The target is a DUF2130 domain-containing protein from Mycoplasmatota.

Target sequence: MIVKNEDELKGTKGDFIFKVYAEEEKQNLLLSVMCEMKSEQLNSHNKKKNSDHYKKLDDDRNKKNLDYALLVSELESDSNDSLIYRVNEYKDMFVIRPMYFISFLGVLETIALKYKDLKLNRLQQEIMFKEKQDILDEFEEFKNNLLDNALKHIDTKVNEINKSAETIKKEANKILEATELVINKHLNTVRNKINNFKIEKVLESQKN

Starting nanobody, numbered sequentially: EVQLVESGGGLVQAGGSLRLSCVASGITVSTEALAWYRQPPGNERDWVATIYRDNFNYADSVKGRFTVSRDNAKNTLYLQMNSLEPEDTATYYCWDIRSSIWGQGTLVTVSS

Structure prediction before any mutation:
């Protein structure tokens, strides 16, 4: 049995790689992602920012020739940063909170399938190479703009949910405080009535 | 509440084999993205392997020697470690990426 302590809050280091294949035979790579997990160290006086990790992540991706770079980050939890965003400084680099990992992989897979479809369309054999490249470039711009807008919308909605959660927490605490006050007030009232009973009863019976 | 409990660690001779288990609760192993990491004594945690559905990924240092699998009925993730070397000595952790929950770890010692 392991005893919990602050040493159990150590961050993770190192990258992990996520590959998805188009079929069970695993002969056609659909999606490849260089991932890095970062946790905030509670004892650190110099807290790292997400941007401190972008260059290393990009270098690691390029060394392994992977398509996407994904920083799975618990850093900057107190800031007003987007919980999920695209990093403009590097191609196809994103920062997400861990809770969005599976959903965001789904988005990347959908993008990869669309690229595959656009590249492998046999009817496009009659299309000049420049026109095919123009279509892929247009899709790339569409993809980046769509992701930027969708991720910003998600950030706004998550912030609204977090504000509602804080309100619920405050009301729950008020309910708990009210319960404690009722119990204490009731017990004090009982003690007061007990202490006063004999005096009131004796005085009333003496007048009659 | 997500909990991961690793087991199966111990002392093993170089060249030997060991199978680690990670029993999960609060999540469904068949639908999550899960990873094995290891922390050698005095060092940082290093990635070992990742599994999501039918996608298995391994660190170069363990390819061909380690195999990840799962038993959906027992909601358990496994790491089969073969041809163990002293450099494999570490505390092994399973990790659920989406919840960011780690297990407590299980110690593997490979003696020469």
């Amino acid at each position: 049995m392991i005893v919990k302590n602050e040493d159990e809050l150590k961050g993770t280091k190192g990258d992990f790689i996520f590959k998805v294949y188009a079929e069970e035979e695993k002969q056609n790579l659909l999606l490849s992602v260089m991932c890095e997990m970062k946790s905030e160290q509670l004892n650190s006086h110099n807290k790292k920012k997400n941007s401190d990790h972008y260059k290393k992540l990009d270098d690691d991706r390029n060394k392994k020739n992977l398509d996407y770079a994904l920083l799975v980050s618990e850093l900057e939890s107190d800031s007003n940063d987007s919980l999920i965003y695209r990093v403009n400084e590097y191609k196809d680099m994103f920062v997400i909170r861990p809770m969005y990992f599976i959903s965001f992989l789904g988005v990347l897979e959908t993008i990869a399938l669309k690229y595959k479809d656009l590249k492998l369309n046999r009817l496009q054999q009659e299309i000049m190479f420049k026109e095919k490249q123009d279509i892929l470039d247009e899709f790339e711009e569409f993809k980046n703009n769509l992701l930027d807008n969708a991720l910003k919308h998600i950030d706004t909605k998550v912030n609204e949910i977090n504000k509602s959660a804080e309100t619920i927490k405050k009301e729950a605490n008020k309910i708990l405080e009210a319960t404690e006050l009722v119990i204490n007030k009731h017990l004090n009232t009982v003690r007061n009535k007990i202490n006063n009973f004999k005096i009131e009863k004796v005085l009333e019976s003496q007048k009659n | 509440e997500v909990q991961l409990v690793e087991s199966g660690g111990g002392l093993v001779q170089a060249g030997g084999s060991l199978r680690l288990s990670c029993v999960a609760s609060g999540i469904t192993v068949s639908t999550e993205a899960l990873a094995w990491y290891r922390q050698p004594p005095g060092n940082e945690r290093d990635w070992v392997a990742t599994i999501y559905r039918d996608n298995f990924n391994y660190a170069d240092s363990v390819k061909g020697r380690f195999t990840v699998s799962r038993d959906n009925a027992k909601n358990t993730l496994y790491l089969q470690m073969n041809s163990l070397e002293p450099e494999d000595t570490a505390t092994y952790y399973c990790w659920d990426i989406r919840s960011s929950i780690w297990g407590q770890g299980t110690l593997v010692t490979v003696s020469s």

All structures and outcomes here are computed rather than measured, so real binding may differ.

## Round 1: Y52N/N57Q/R98S

What Y52N/N57Q/R98S produces is far weaker predicted binding. In the starting binder, Tyr52 rests against target Phe18 and Ile102, while Asn57 and Arg98 hydrogen-bond to the target backbone at Lys19 and Met99, respectively. The variant cannot be placed reliably. Smaller polar side chains at 52 and 98 may cover the hydrophobic surface poorly.

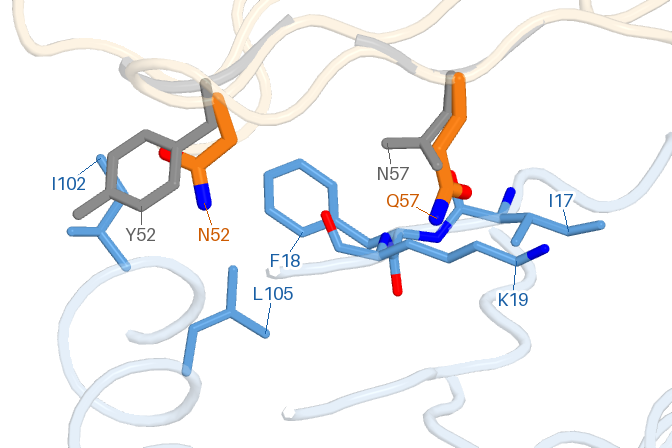
N57Q and Y52N on the earlier pose, with old side chains gray, new ones orange and target residues, including Phe18 and Lys19, blue. Here and below, any dashes link polar atoms that lie close in one sampled model; the text follows the consensus of the predictions, so the two can differ.

## Round 2: Y52F/I97L/S100R

The Y52F/I97L/S100R variant is predicted to perform worse than the running best, still the starting design. Binder Phe52 adds target Leu105, Leu97 trades target Phe16 for Met37, Val72 and Pro98, and Arg100 forms a salt bridge with target Glu74. Backbone hydrogen bonds appear at target Ile17 and Lys19, but binder Arg98 loses its bond to target Met99, which may help offset the gains.

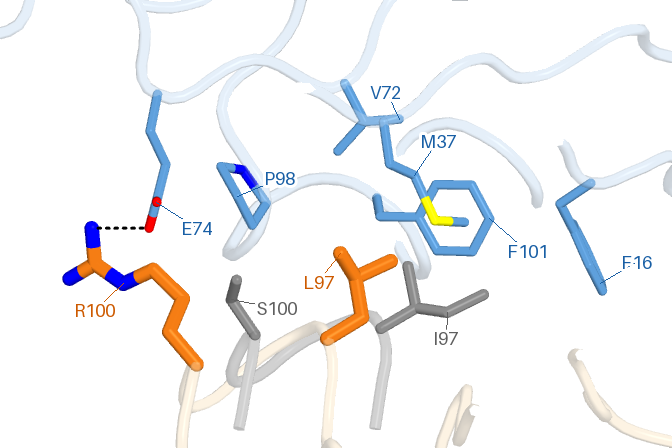
I97L and S100R with target Phe16, Met37, Glu74 and Pro98.

## Round 3: D54A/R98F/S100N

What D54A/R98F/S100N does, basically, is sharply reduce predicted binding. No dependable pose emerges. Binder Asp54 has no steady partner to lose, so the likelier causes are replacing Arg98, which lies along target Met99 and Ile102, or Ser100, which hydrogen-bonds to target Glu74.

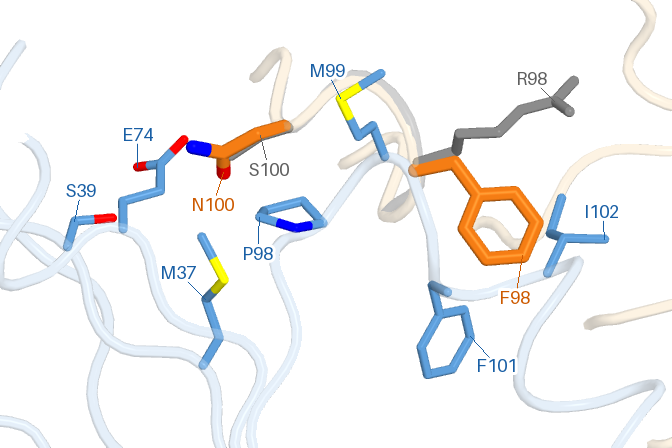
R98F and S100N on the earlier pose, near target Glu74, Met99 and Ile102.

## Round 4: Y52W/D54L

Y52W/D54L produces essentially unaltered predicted binding. Binder Trp52 keeps target Phe18 and exchanges Ile102 for Val20 and Leu105, while Leu54 gains a contact with target Glu24. This hydrophobic patch seems to have room for a larger ring, but neither edit is kept.

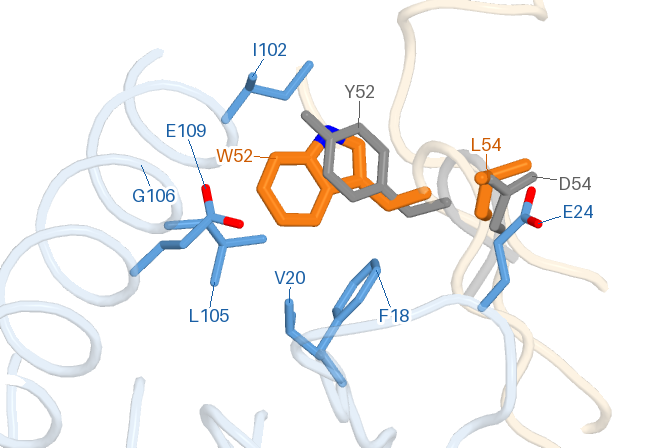
Y52W and D54L with target Phe18, Val20, Glu24 and Leu105.

## Round 5: Y52L/D54Y/S100A

Against the target, Y52L/D54Y/S100A is expected to do worse than the running best. The binder shifts: its Leu52 holds target Phe18 but not Ile102, and its Tyr54 finds no steady partner. Binder Ala100 lacks the hydroxyl for bonding to target Glu74 and only grazes it. Either loss could explain the decline.

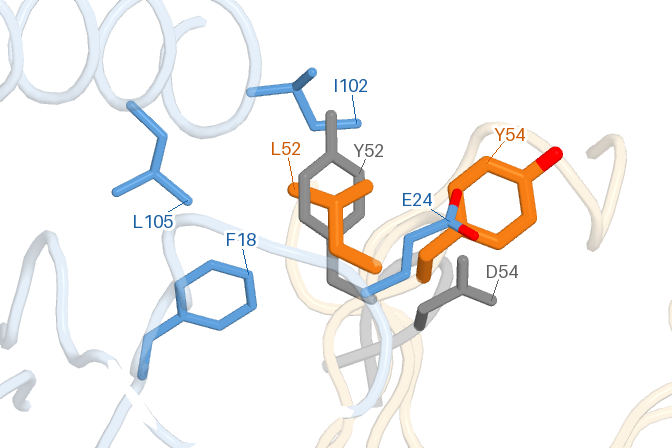
Y52L and D54Y with target Phe18, Glu24 and Ile102.

## Round 6: T50S/Y52Q/I97L

T50S/Y52Q/I97L cuts modelled binding severely, leaving no trustworthy pose. Beforehand, binder Thr50 and Tyr52 both touch target Phe18, and Ile97 meets target Phe16 and Phe101. Removing a methyl and a ring while moving a branch point plausibly spoils the fit against these aromatics.

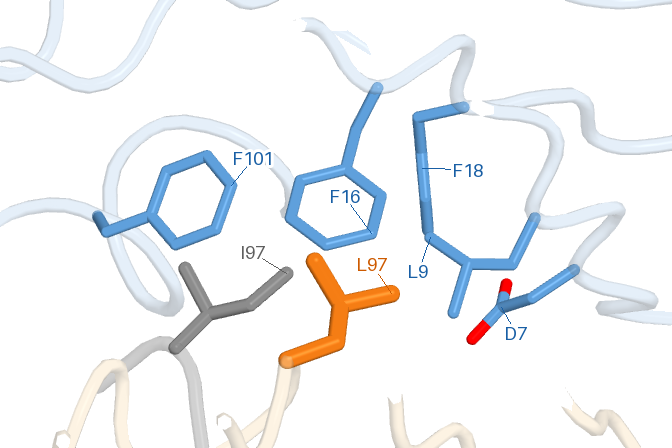
I97L with target Phe16, Phe18 and Phe101.

## Round 7: Y52R/W95Q

What Y52R/W95Q produces is much weaker computed binding. It removes the binder's Tyr52 ring from target Phe18 and Ile102, and its Trp95 ring from target Phe16 and Met37. The new contacts are uncertain, but flexible charged or polar side chains are probably poor substitutes on such a greasy surface.

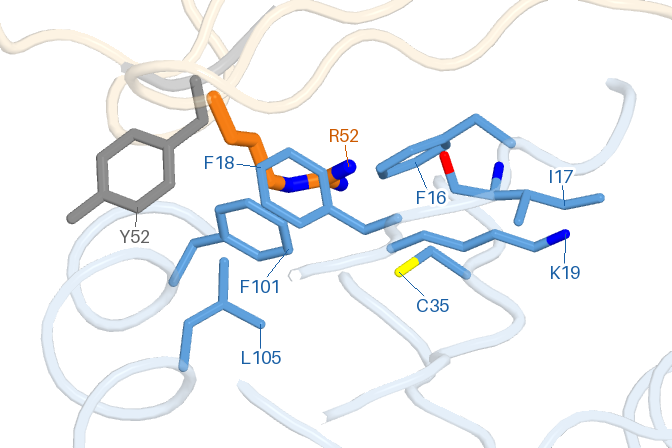
Y52R on the earlier pose, near target Phe16, Phe18 and Leu105.

## Round 8: T31L/N57S/S99T

The T31L/N57S/S99T variant performs better than the running best in the prediction, and all three edits carry forward. Where binder Asn57 meets target Phe18 and Lys19, the shorter Ser57 sits against target Phe16 and hydrogen-bonds to the Ile17 backbone. The pose moves, so target Phe16 gains binder Tyr52 and Asn55 and loses Trp47. Asn55 also takes over the bond to the target's Lys19 backbone.

Binder residue 31 still only brushes target Ile102, and binder residue 99 still has no steady contact. That points to Ser57, although no variant isolates it.

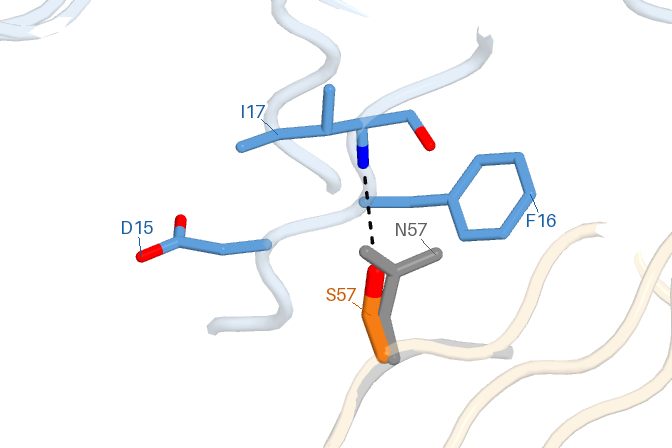
N57S with target Asp15, Phe16 and Ile17, the old binder overlaid on the new pose.

## Round 9: R53L/S100Q

What R53L/S100Q does is greatly reduce expected binding. In the running best, binder Arg53 leans on target Phe18 and forms a salt bridge with Glu109; leucine keeps neither. Binder Gln100 touches target Glu74 and Pro98 without serine's hydrogen bond. The lost charge pair is a plausible cause, though both edits may contribute.

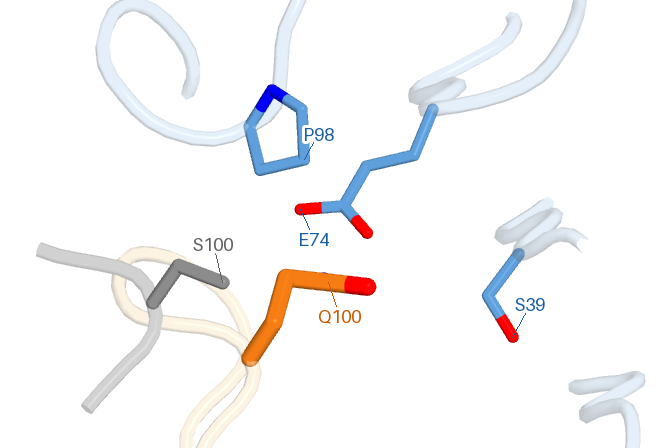
S100Q with target Ser39, Glu74 and Pro98.

## Round 10: N55L/S57R

N55L/S57R yields far weaker predicted binding and no reliable placement. Binder Asn55 and Ser57 normally hydrogen-bond to the target strand at Lys19 and Ile17. Leucine's side chain cannot make such a bond, and arginine may be too long to fit where serine does.

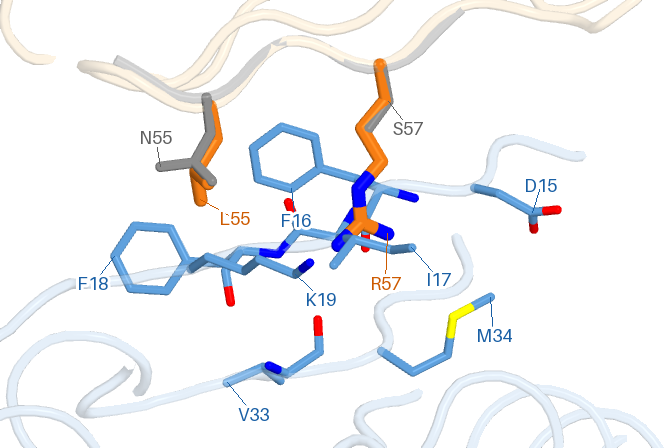
N55L and S57R on the earlier pose, near target Phe16, Ile17 and Lys19.

## Round 11: N55Q/R98Q

Against the target, N55Q/R98Q is modelled as worse than the running best. Binder Gln55 retains only target Phe18, losing the Lys19 backbone bond, and Gln98 keeps target Ile102 but lets go of Met99. The pose shifts, and binder Trp47 leaves target Gly14. Glutamine preserves asparagine's amide, so length may matter at 55.

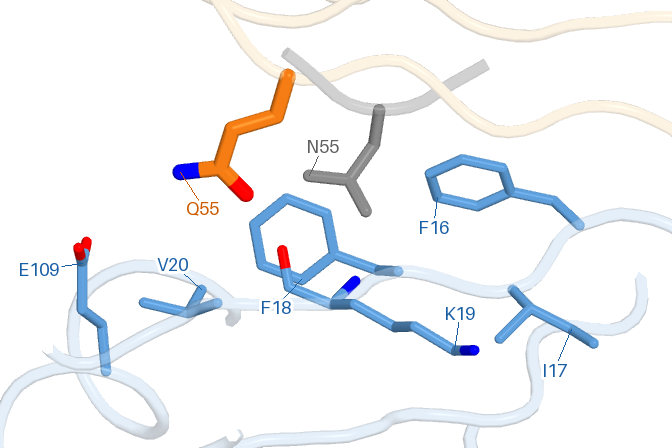
N55Q with target Phe16, Phe18 and Lys19.

## Round 12: L31W/S57V

Basically, L31W/S57V lowers predicted binding a great deal, and the pose becomes uncertain. Binder Val57 puts a branched, nonpolar group where serine bonds to the target's Ile17 backbone, which may be the trouble. Binder Leu31 only skims target Ile102, but tryptophan's bulk could also interfere.

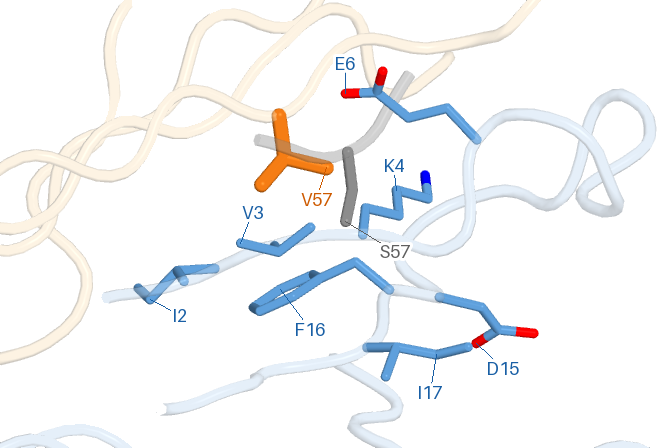
S57V with target Asp15, Phe16 and Ile17.

## Round 13: F56I/S100T

What F56I/S100T produces is tighter predicted binding, making this the running best. Binder residue 56 makes only glancing contact with target Phe16 before and after. Binder Thr100 replaces serine's hydrogen bond to target Glu74 with packing against Glu74 and Pro98. Its extra methyl may suit the proline ring, though Ile56 could contribute indirectly.

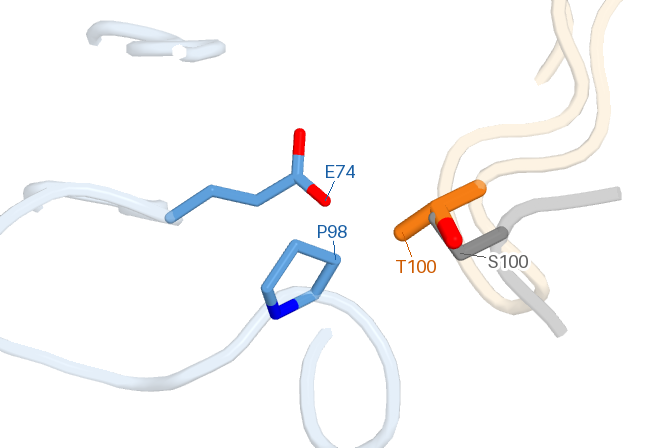
S100T with target Glu74 and Pro98.

## Round 14: A33V/Y52I/S57I

The A33V/Y52I/S57I variant is predicted to fare far worse than the running best, with no convincing pose. Binder Tyr52 by now spans target Phe16, Phe18, Ile102 and Leu105, an area isoleucine probably cannot cover. The binder also loses its Ser57 hydroxyl near target Ile17, and Val33 may crowd target Phe101 where alanine fits.

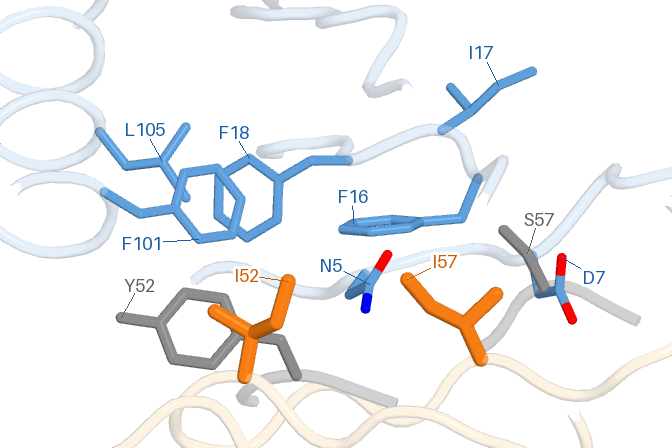
Y52I and S57I with target Phe16, Ile17, Phe18 and Leu105.

## Round 15: N55V/W95I

What N55V/W95I does is steeply reduce computed binding. Valine removes the binder's Asn55 amide beside the target's Lys19 backbone, and isoleucine shrinks binder Trp95, which now rests on target Ser39. Either could matter, and the pose is too uncertain to show new contacts.

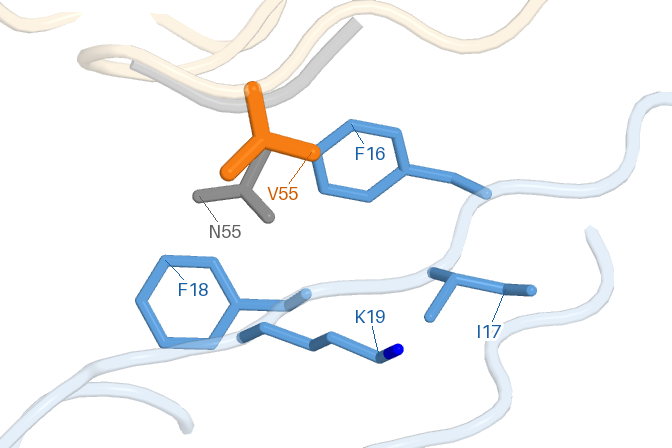
N55V on the earlier pose, near target Phe16, Phe18 and Lys19.

## What this target wants

The best design overall comes from round 13 and carries T31L/F56I/N57S/S99T/S100T. It is predicted to bind far better than the start, with moderate confidence in the modelled interface.

Final sequence: EVQLVESGGGLVQAGGSLRLSCVASGITVSLEALAWYRQPPGNERDWVATIYRDNISYADSVKGRFTVSRDNAKNTLYLQMNSLEPEDTATYYCWDIRTTIWGQGTLVTVSS

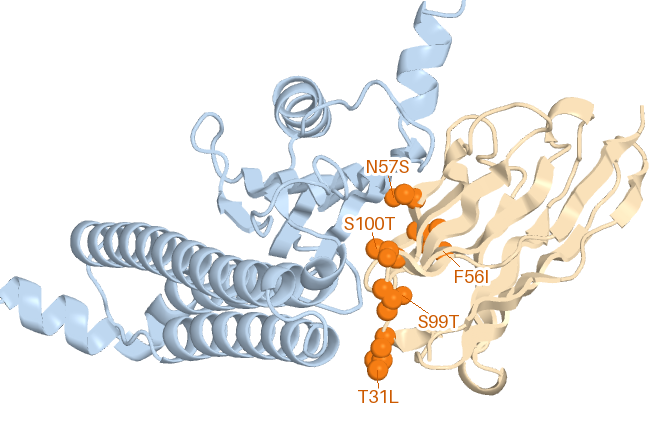
The final complex, with the target pale blue, the binder pale orange and side chains changed from the start as orange spheres.

The predictions favor covering the target's hydrophobic strand and helix residues (Phe16, Phe18, Phe101, Ile102 and Leu105) while hydrogen-bonding to its backbone at Ile17 and Lys19. Since the edits all come in groups, the preferences at single positions are inferences.

On the binder, that means an aromatic at 52, tyrosine or possibly tryptophan, and short polar side chains along the target strand, preferably Asn55 and Ser57. The predictions also favor Arg53 opposite target Glu109, Arg98 along target Met99 and Ile102, and a small hydroxyl-bearing residue, preferably Thr100, beside target Glu74 and Pro98. Binder Ala33, Trp47, Thr50, Trp95 and Ile97 supply the remaining packing.

They disfavor variants with a nonaromatic residue at 52, longer or purely hydrophobic side chains at 55 and 57, or replacements for Arg53, Trp95 or Arg98.